Designing a minibinder against a putative TIM-barrel enzyme

A tryptophan stood out at the edge of this binding site, its broad ring carried on a loop just past the end of a strand. It belonged to the target, a putative enzyme with a TIM-barrel fold from Clostridioides difficile. All structures and outcomes here were computed, with binding judged from modelled complexes and never measured.

Target sequence: MKDIDKLGLNTVNVPIIINVESINSDIMSIDNNSKEKAIKLIKKLNKKGISTILEAYPWIENGKLYETDWNPINKKRFFYTWQNAILNELIIDVANPLDVNVLNIGSNFVHLEEYQQNWGEIIDFVQSKFDGLVTYRTNWWYTKKR

Starting 93-residue binder: MSLLKKYLKSMGAAPKPFEDAETEEVGNVLLITPDGERVEATLYRGKDGVYALVVDVDGEKYSLVFVQKSVSDDDEEDEKVIKKAKKLAKKAS

This is the structural model for those sequences.
């Protein structure tokens, strides 16, 4: 490894599937097979000095619908579950033990983005437990149409 | 040196702009450092699951290039993702 600085400095984004029952539901669970596969990959990446981003990836109605349409009826229960059941487990079981560099806490949750206080509480919670970078992702094609 | 710059550099981000003509600006990423700094980065999509985050830190643009593992990929595709990430590390130098 004569070029260690060249080989150890790139990054892979590793998703973990979060099964969501329906587009209007806050009933969700971490997919254990996806979690085990992600842990295996992150361990391989770490051995090669490759940085990692962990992404909580909603898989809605078995992949038929997208996070942009996800509109839970009970907003309070969504934020509670996302924080305390989903992100908490990902931090404790994956991000911290495997020294993940970045935790992505959401992407294009269009119907949930207006709840700024709730997202602020999630960010505070994540920062109390995770020492890396926290990210939230928005695609231009949604923001430009609005 | 800001904490954000230290984290980005530790992940292989370079102070050189990402100038691949085959990329397309696709969005925005809010980056939040452990000390609570919030910075907006621009997301670019390249070919074959390659992306770049470009962030302006202290007047310098930093580019973090990453490979996206697909949710539909099985374990056999992990070696392809690793090879692609290693190839990108060589280009960043």
């Amino acid at each position: 490894m004569k070029d260690i600085d060249k080989l150890g400095l790139n990054t892979v984004n590793v998703p973990i599937i979060i099964n969501v029952e329906s587009i209007n539901s806050d009933i969700m669970s971490i997919d254990n097979n996806s979690k085990e596969k992600a842990i295996k990959l992150i361990k391989k990446l770490n051995k090669k000095g490759i940085s990692t981003i962990l992404e909580a990836y909603p898989w809605i109605e078995n992949g038929k619908l997208y996070e942009t349409d996800w509109n839970p009826i009970n907003k309070k229960r969504f934020f509670y579950t996302w924080q305390n059941a989903i992100l908490n487990e990902l931090i404790i079981d994956v991000a911290n033990p495997l020294d993940v560099n970045v935790l992505n806490i959401g992407s294009n949750f269009v119907h949930l983005e207006e709840y700024q206080q709730n997202w602020g509480e999630i960010i505070d919670f994540v920062q109390s437990k995770f020492d890396g970078l926290v990210t939230y992702r928005t695609n231009w094609w949604y923001t430009k149409k609005r | 040196m800001s904490l954000l710059k230290k984290y980005l550099k530790s992940m292989g981000a370079a102070p050189k702009p990402f100038e691949d003509a085959e990329t397309e600006e696709v969005g925005n990423v809010l980056l939040i450092t452990p000390d609570g700094e919030r910075v907006e980065a621009t997301l670019y999509r390249g070919k074959d699951g390659v992306y770049a985050l470009v962030v302006d830190v202290d007047g310098e643009k930093y580019s973090l290039v990453f490979v996206q593992k697909s949710v539909s990929d099985d374990d056999e595709e992990d070696e392809k993702v690793i090879k692609k990430a290693k190839k990108l590390a060589k280009k960043a130098s």

The tryptophan was target W140. The binder's first strand paired with the target strand leading up to it, from V134 to T138, while its fourth strand paired with target T11 and N13. Two binder helices added side-chain contacts. Every mutation was made in the binder, and each mutant was compared with the parent sequence, the best design up to that point.

1. F66N was predicted to be damaging. In the binder's fourth strand, the phenylalanine had packed against target T11, N13 and I53. Asparagine kept only a hydrogen bond to T11, and binder Q68 lost its bond to target N13. The new polar contact apparently did not repay the loss of nonpolar packing.

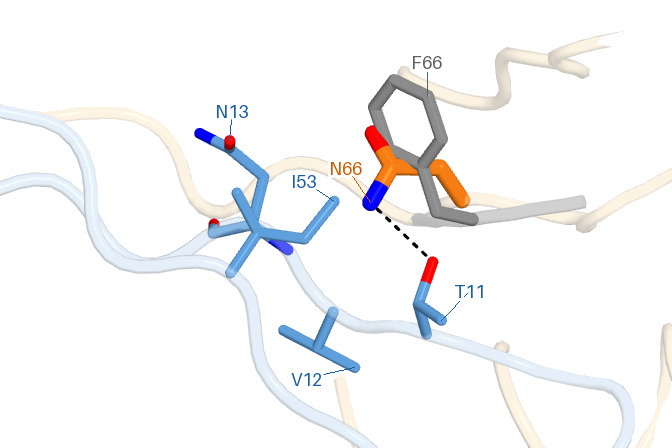
F66N beside target T11, V12, N13 and I53, with the old side chain gray, the new one orange and target residues blue. These views use one predicted model apiece and draw its polar contacts as dashes; the text follows the consensus of the predictions, so the two can differ.

2. V26D/V71I/D75A was predicted to be tolerated. Aspartate in the first strand formed a salt bridge with target R137, while alanine in the second helix gave up one with target K40. In the loop after the fourth strand, isoleucine kept valine's contacts with target P15, Y57 and W59 but missed I17. Gains and losses may have cancelled, and the parent sequence stayed.

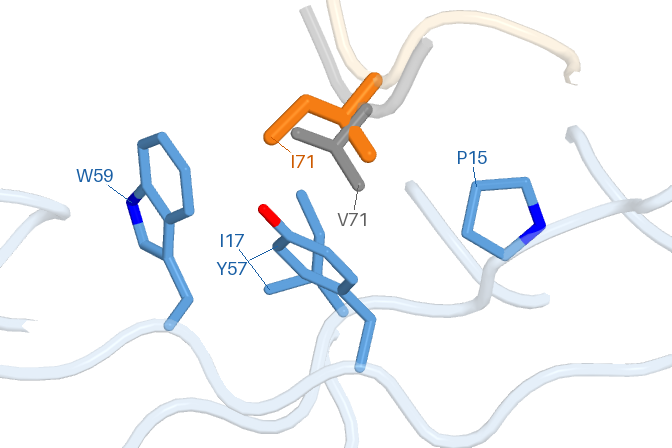
V71I with target P15, I17, Y57 and W59.

3. E25S made no appreciable difference to predicted binding. Glutamate in the first strand had packed on target W140 and hydrogen-bonded to it. Serine did both and added a bond through its backbone, suggesting that a long, charged side chain was unnecessary here.

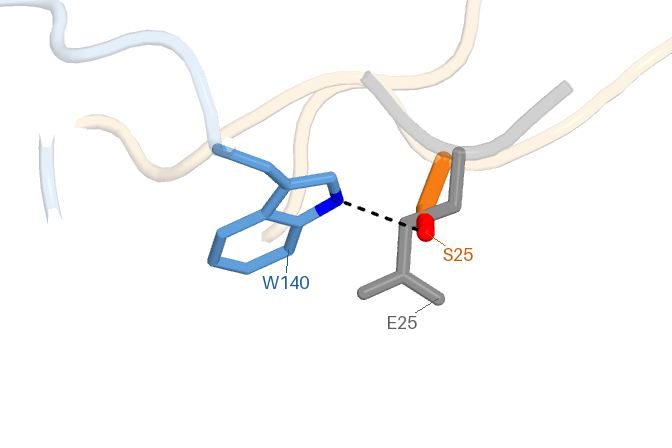
E25S next to target W140.

4. F66I was predicted to be advantageous. Isoleucine kept the packing on target N13 and I53, and binder L64 took over the contact with target T11. A compact, nonpolar, beta-branched residue favors a strand and probably fitted this spot better than the ring. This mutant became the parent sequence.

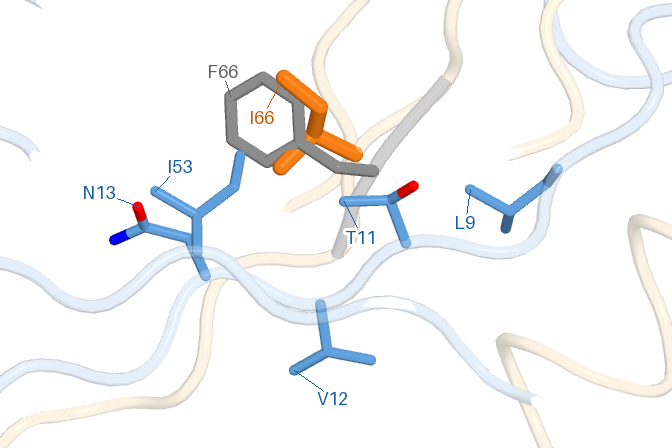
F66I among target L9, T11, V12, N13 and I53.

5. For E22H/R38G/L43K, the prediction was severely damaging. Loop position 22 had no lasting target contact with either residue, and glycine in the second strand removed only a faint one with target I123. Lysine 43, in the same strand, put a positive charge beside target R137. Repulsion was a plausible cause, as was a strand loosened by glycine, but the mutant could not separate them.

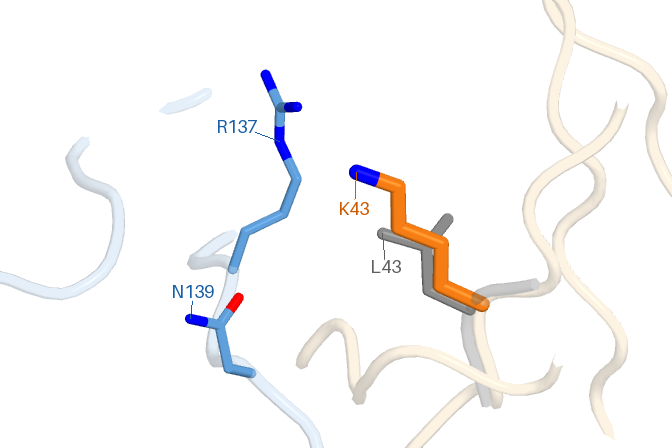
L43K near target R137 and N139.

6. Y7W/L31A/R38M was predicted to be highly damaging. In the first helix, tyrosine had hydrogen-bonded to the backbone of target D131 and packed on G132 and L133, whereas tryptophan reached only G132. Alanine 31, in the first strand, touched target L133 instead of T135, and methionine 38 made no stable contact. Thinner packing over this target strand may have been responsible, though no single mutation could be blamed.

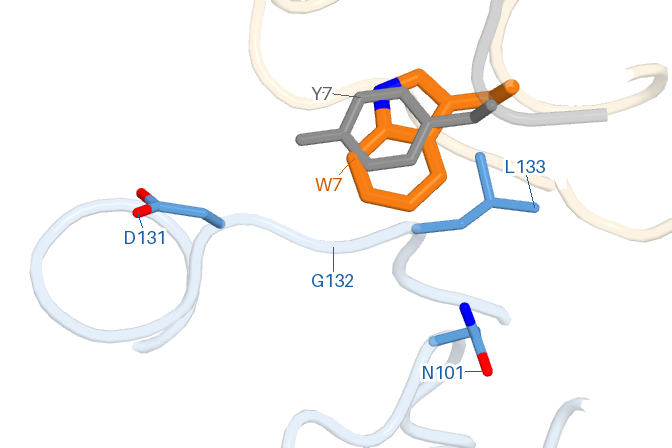
Y7W with target N101, D131, G132 and L133.

7. V65P proved tolerated in the prediction. This fourth-strand valine had packed on target L7, while proline merely grazed target N10 and T11. Binder L64 also lost target T11, but the first helix gained contacts, including a salt bridge from binder K6 to target D5. These may have compensated for a residue that usually suits strands poorly.

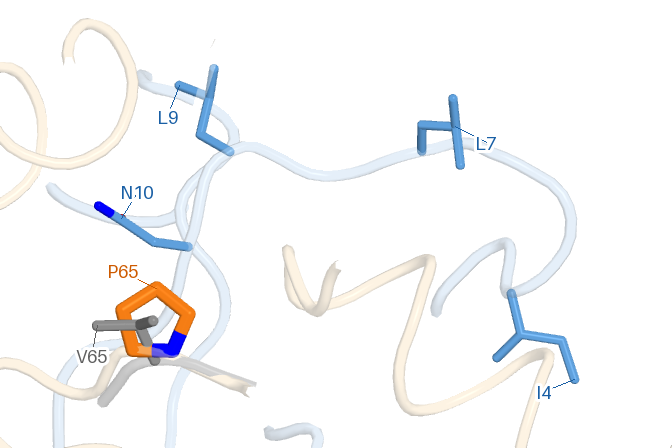
V65P alongside target I4, L7, L9 and N10.

8. Y7M/V71P/S72E was predicted to be advantageous. Methionine lacked tyrosine's hydrogen bond but still covered target G132 and L133. Proline kept the loop against target P15, I17 and Y57, while glutamate 72 reached target W59, which the serine had not. Binder D75 also regained its salt bridge with target K40. Proline may have stiffened the loop in a useful shape, but the credit belonged to the set, and all three mutations entered the parent sequence.

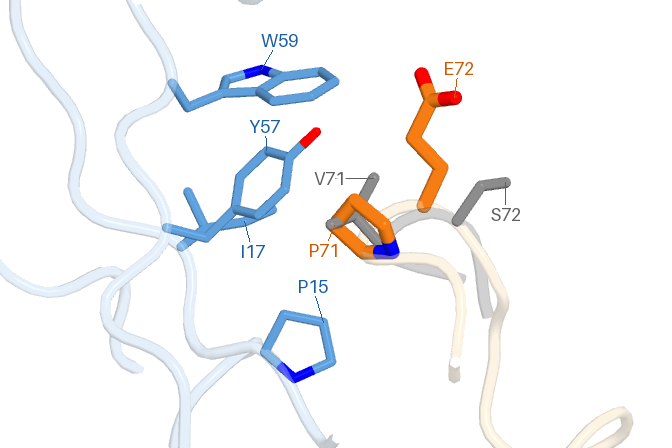
V71P and S72E against target P15, I17, Y57 and W59.

9. I66N was predicted to be very damaging. As before, asparagine hydrogen-bonded to target T11 in place of packing on N13 and I53, and binder M11 now lost its hold on target T11 as well. Asparagine had fared worse than both phenylalanine and isoleucine, which pointed to a need for nonpolar surface over target I53.

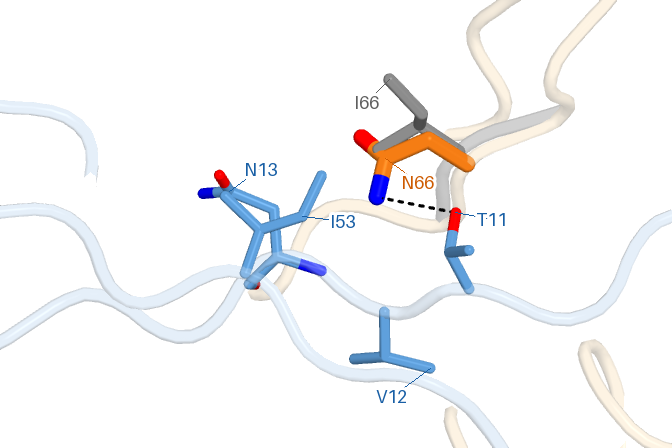
I66N with target T11, V12, N13 and I53.

10. L30Q/P71W/A85D came out as damaging in the model, and the binder shifted on the target. Glutamine 30 preserved the backbone pairing with target Y136. Tryptophan left target Y57 and spread across V14, P15, I17, K37, A38 and L41, while binder E72 and D75 lost their partners. In the second helix, aspartate 85 lost alanine's contacts with target N10 and I50. The bulky ring or a charge near I50 could have caused the shift, and the tryptophan's wider contacts did not rescue the mutant.

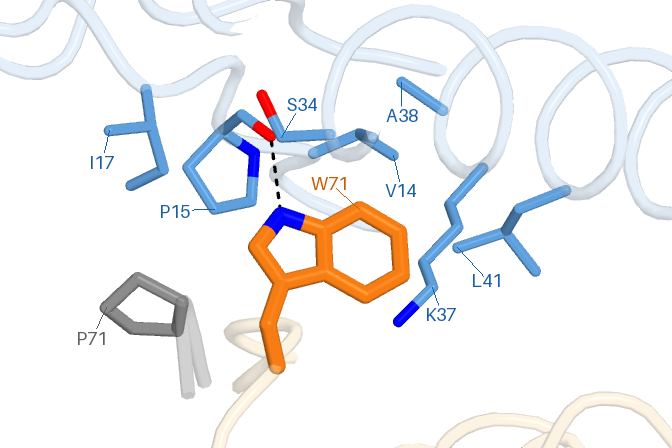
P71W with target V14, P15, I17, S34, K37, A38 and L41, the old binder overlaid on the new pose.

11. With V65L, predicted binding was essentially unchanged. Leucine dropped valine's packing on target N10 but kept the backbone hydrogen bonding with T11. The side-chain contact seemed to contribute little.

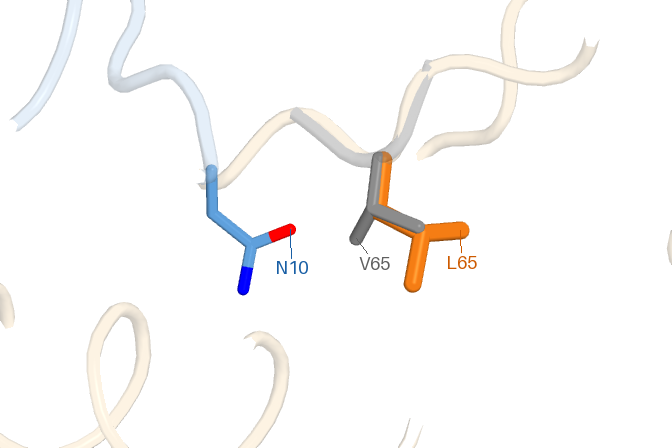
V65L beside target N10.

12. I32V was predicted to be tolerated. Although one carbon smaller, valine still packed on target I123 and held the first strand's backbone against target V134. Both residues are nonpolar and beta-branched, which probably made them interchangeable here.

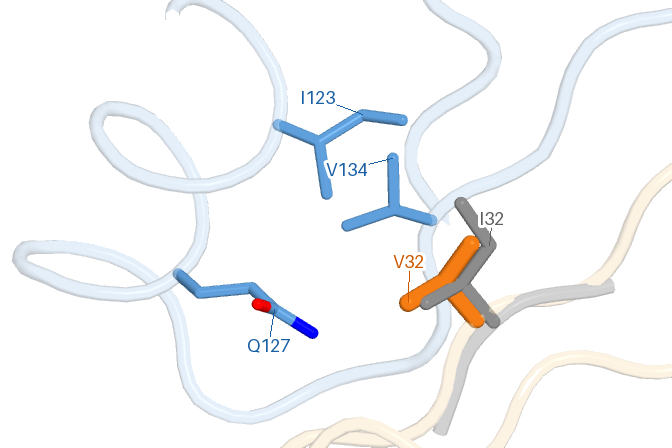
I32V facing target I123, Q127 and V134.

13. The triple mutant G12T/L30R/V65Y was predicted to be damaging. Threonine, in the loop after the first helix, exchanged glycine's backbone pairing with target G8 for contacts with N10, G49 and S51. Arginine 30 stayed paired with target Y136, and tyrosine 65 packed on target G8 and extended the strand pairing to L9. Binder M11 lost its hydrogen bond to target T11, and binder A89 left target L9. With so much also gained, the contacts did not readily explain the outcome.

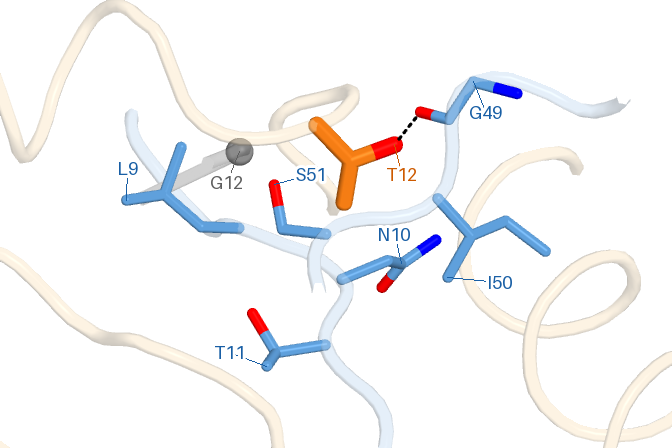
G12T with target L9, N10, T11, G49, I50 and S51, the old binder superimposed on the new pose.

14. L64K/D75K/A89I had a damaging predicted effect. Lysine 64 still touched target T11, and added N10 and a hydrogen bond to the backbone of L9. Lysine 75 abolished the salt bridge to target K40, and isoleucine 89, late in the second helix, packed on target N10 instead of L9. Binder M11 lost target T11 altogether. Since removing the bridge had been tolerated in mutant 2, the added positive charge or crowding near N10 seemed likelier causes.

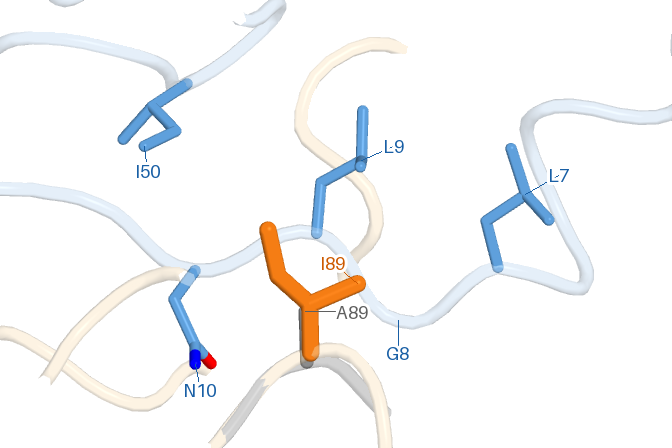
A89I near target L7, G8, L9, N10 and I50.

15. L31M/P34E/A85L was predicted to be damaging. Methionine 31 kept target T135 and added L133. Just after the first strand, proline had packed on target D131 and G132, and glutamate replaced that packing with a negative charge near D131. Leucine 85 added packing on target N10 and V12, but binder I82 lost target L41. Charge repulsion and a helix nudged by the larger residue were both possible explanations.

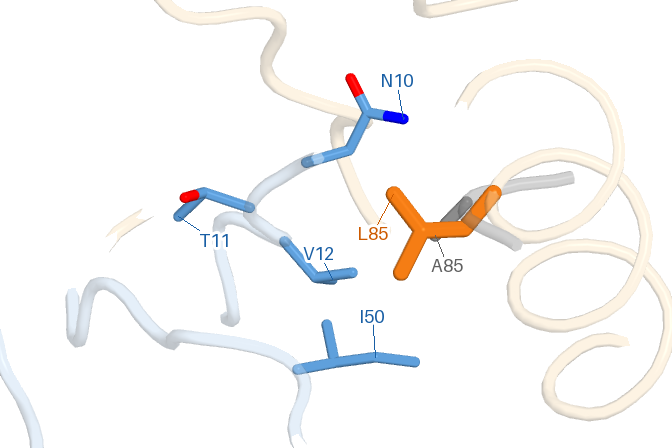
A85L among target N10, T11, V12 and I50.

16. M11I/E25M/I82L was tolerated, according to the prediction. In the first helix, isoleucine kept the backbone hydrogen bond to target T11 and the packing on S51 and N101, but no longer packed on T11 or V102. Methionine 25 let go of target W140. In the second helix, leucine 82 kept target K44 and traded L41 and K48 for L45. New contacts from binder K69 and P71 to target V14 and W59, respectively, may have offset the losses.

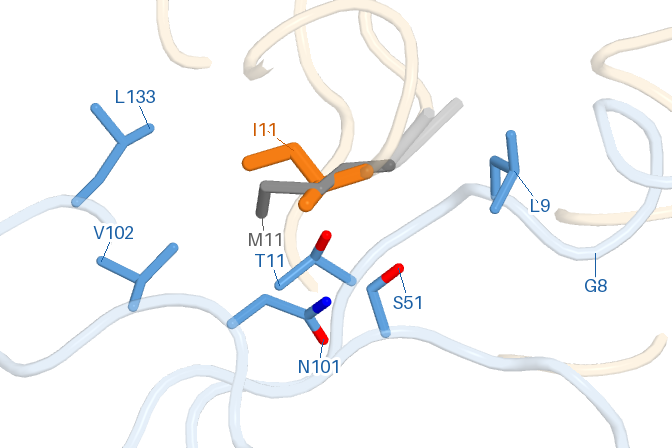
M11I with target G8, L9, T11, S51, N101, V102 and L133.

17. K86R was neutral for predicted binding. Both residues, on the second helix, packed against target K48 and held a like charge near it, so the chemistry hardly changed. A new salt bridge from binder D74 to target K37 brought no evident benefit.

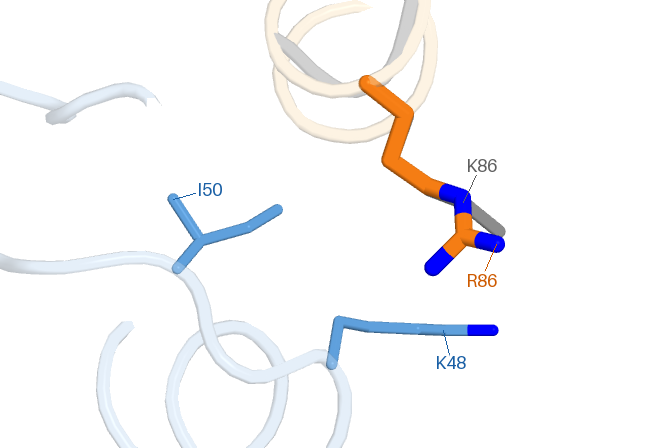
K86R next to target K48 and I50.

18. D75E was predicted to be tolerated. The longer glutamate kept the salt bridge with target K40, whose flexible side chain could presumably meet either acid.

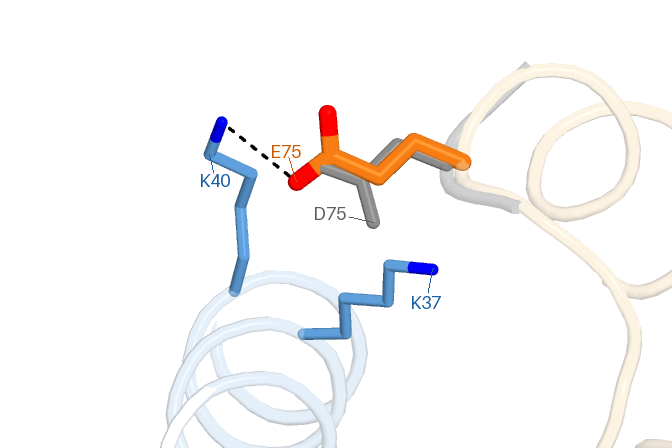
D75E with target K37 and K40.

19. R38K left predicted binding about where it was. Arginine had only brushed target I123, and lysine made no persistent contact. This suggested that the faint contact was dispensable, although the conservative swap did not test the importance of the charge.

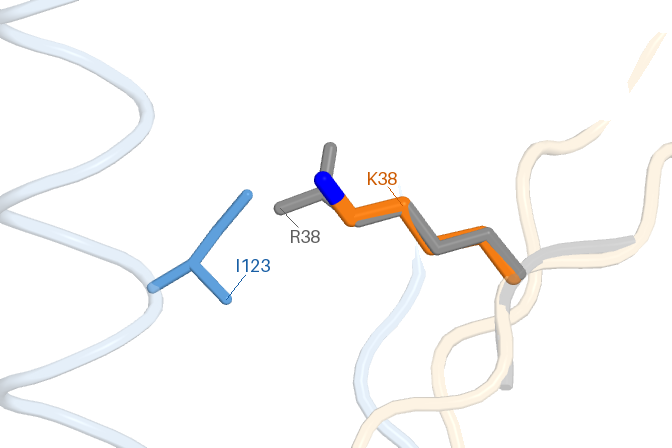
R38K near target I123.

The best design was mutant 8, which carried Y7M/F66I/V71P/S72E relative to the start. It was predicted to bind better than the starting design, and its interface was modelled with confidence.

Final sequence: MSLLKKMLKSMGAAPKPFEDAETEEVGNVLLITPDGERVEATLYRGKDGVYALVVDVDGEKYSLVIVQKSPEDDDEEDEKVIKKAKKLAKKAS

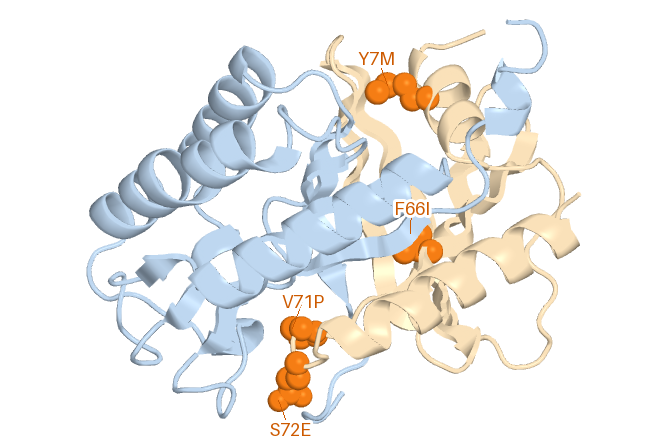
The whole final complex, with the target pale blue, the binder pale orange and side chains that differ from the start as orange spheres.

Overall, the predictions favored a binder that paired its backbone with two target strands: binder 26, 28, 30 and 32 with target W140, T138, Y136 and V134, and binder 65, 67 and 69 with target T11 and N13. The clearest side-chain preference was at binder 66, over target I53, where compact, nonpolar isoleucine did best and asparagine did poorly. Methionine 7 on target L133, proline 71 on target P15, I17 and Y57, and glutamate 72 on target W59 were favored as a group. Medium-sized nonpolar residues suited binder 11, 32 and 82. Acids at binder 75 and 79 complemented target K40 and K44, though the first of these bridges seemed optional, as did side-chain contact from binder 25 to target W140.

The predictions argued against a small polar residue at binder 66. More tentatively, because these mutations came only in combinations, they disfavored a positive charge at 43 near target R137, a negative charge at 34 near target D131, tryptophan at 7 or 71, and replacing leucine 30, leucine 31 or alanine 85.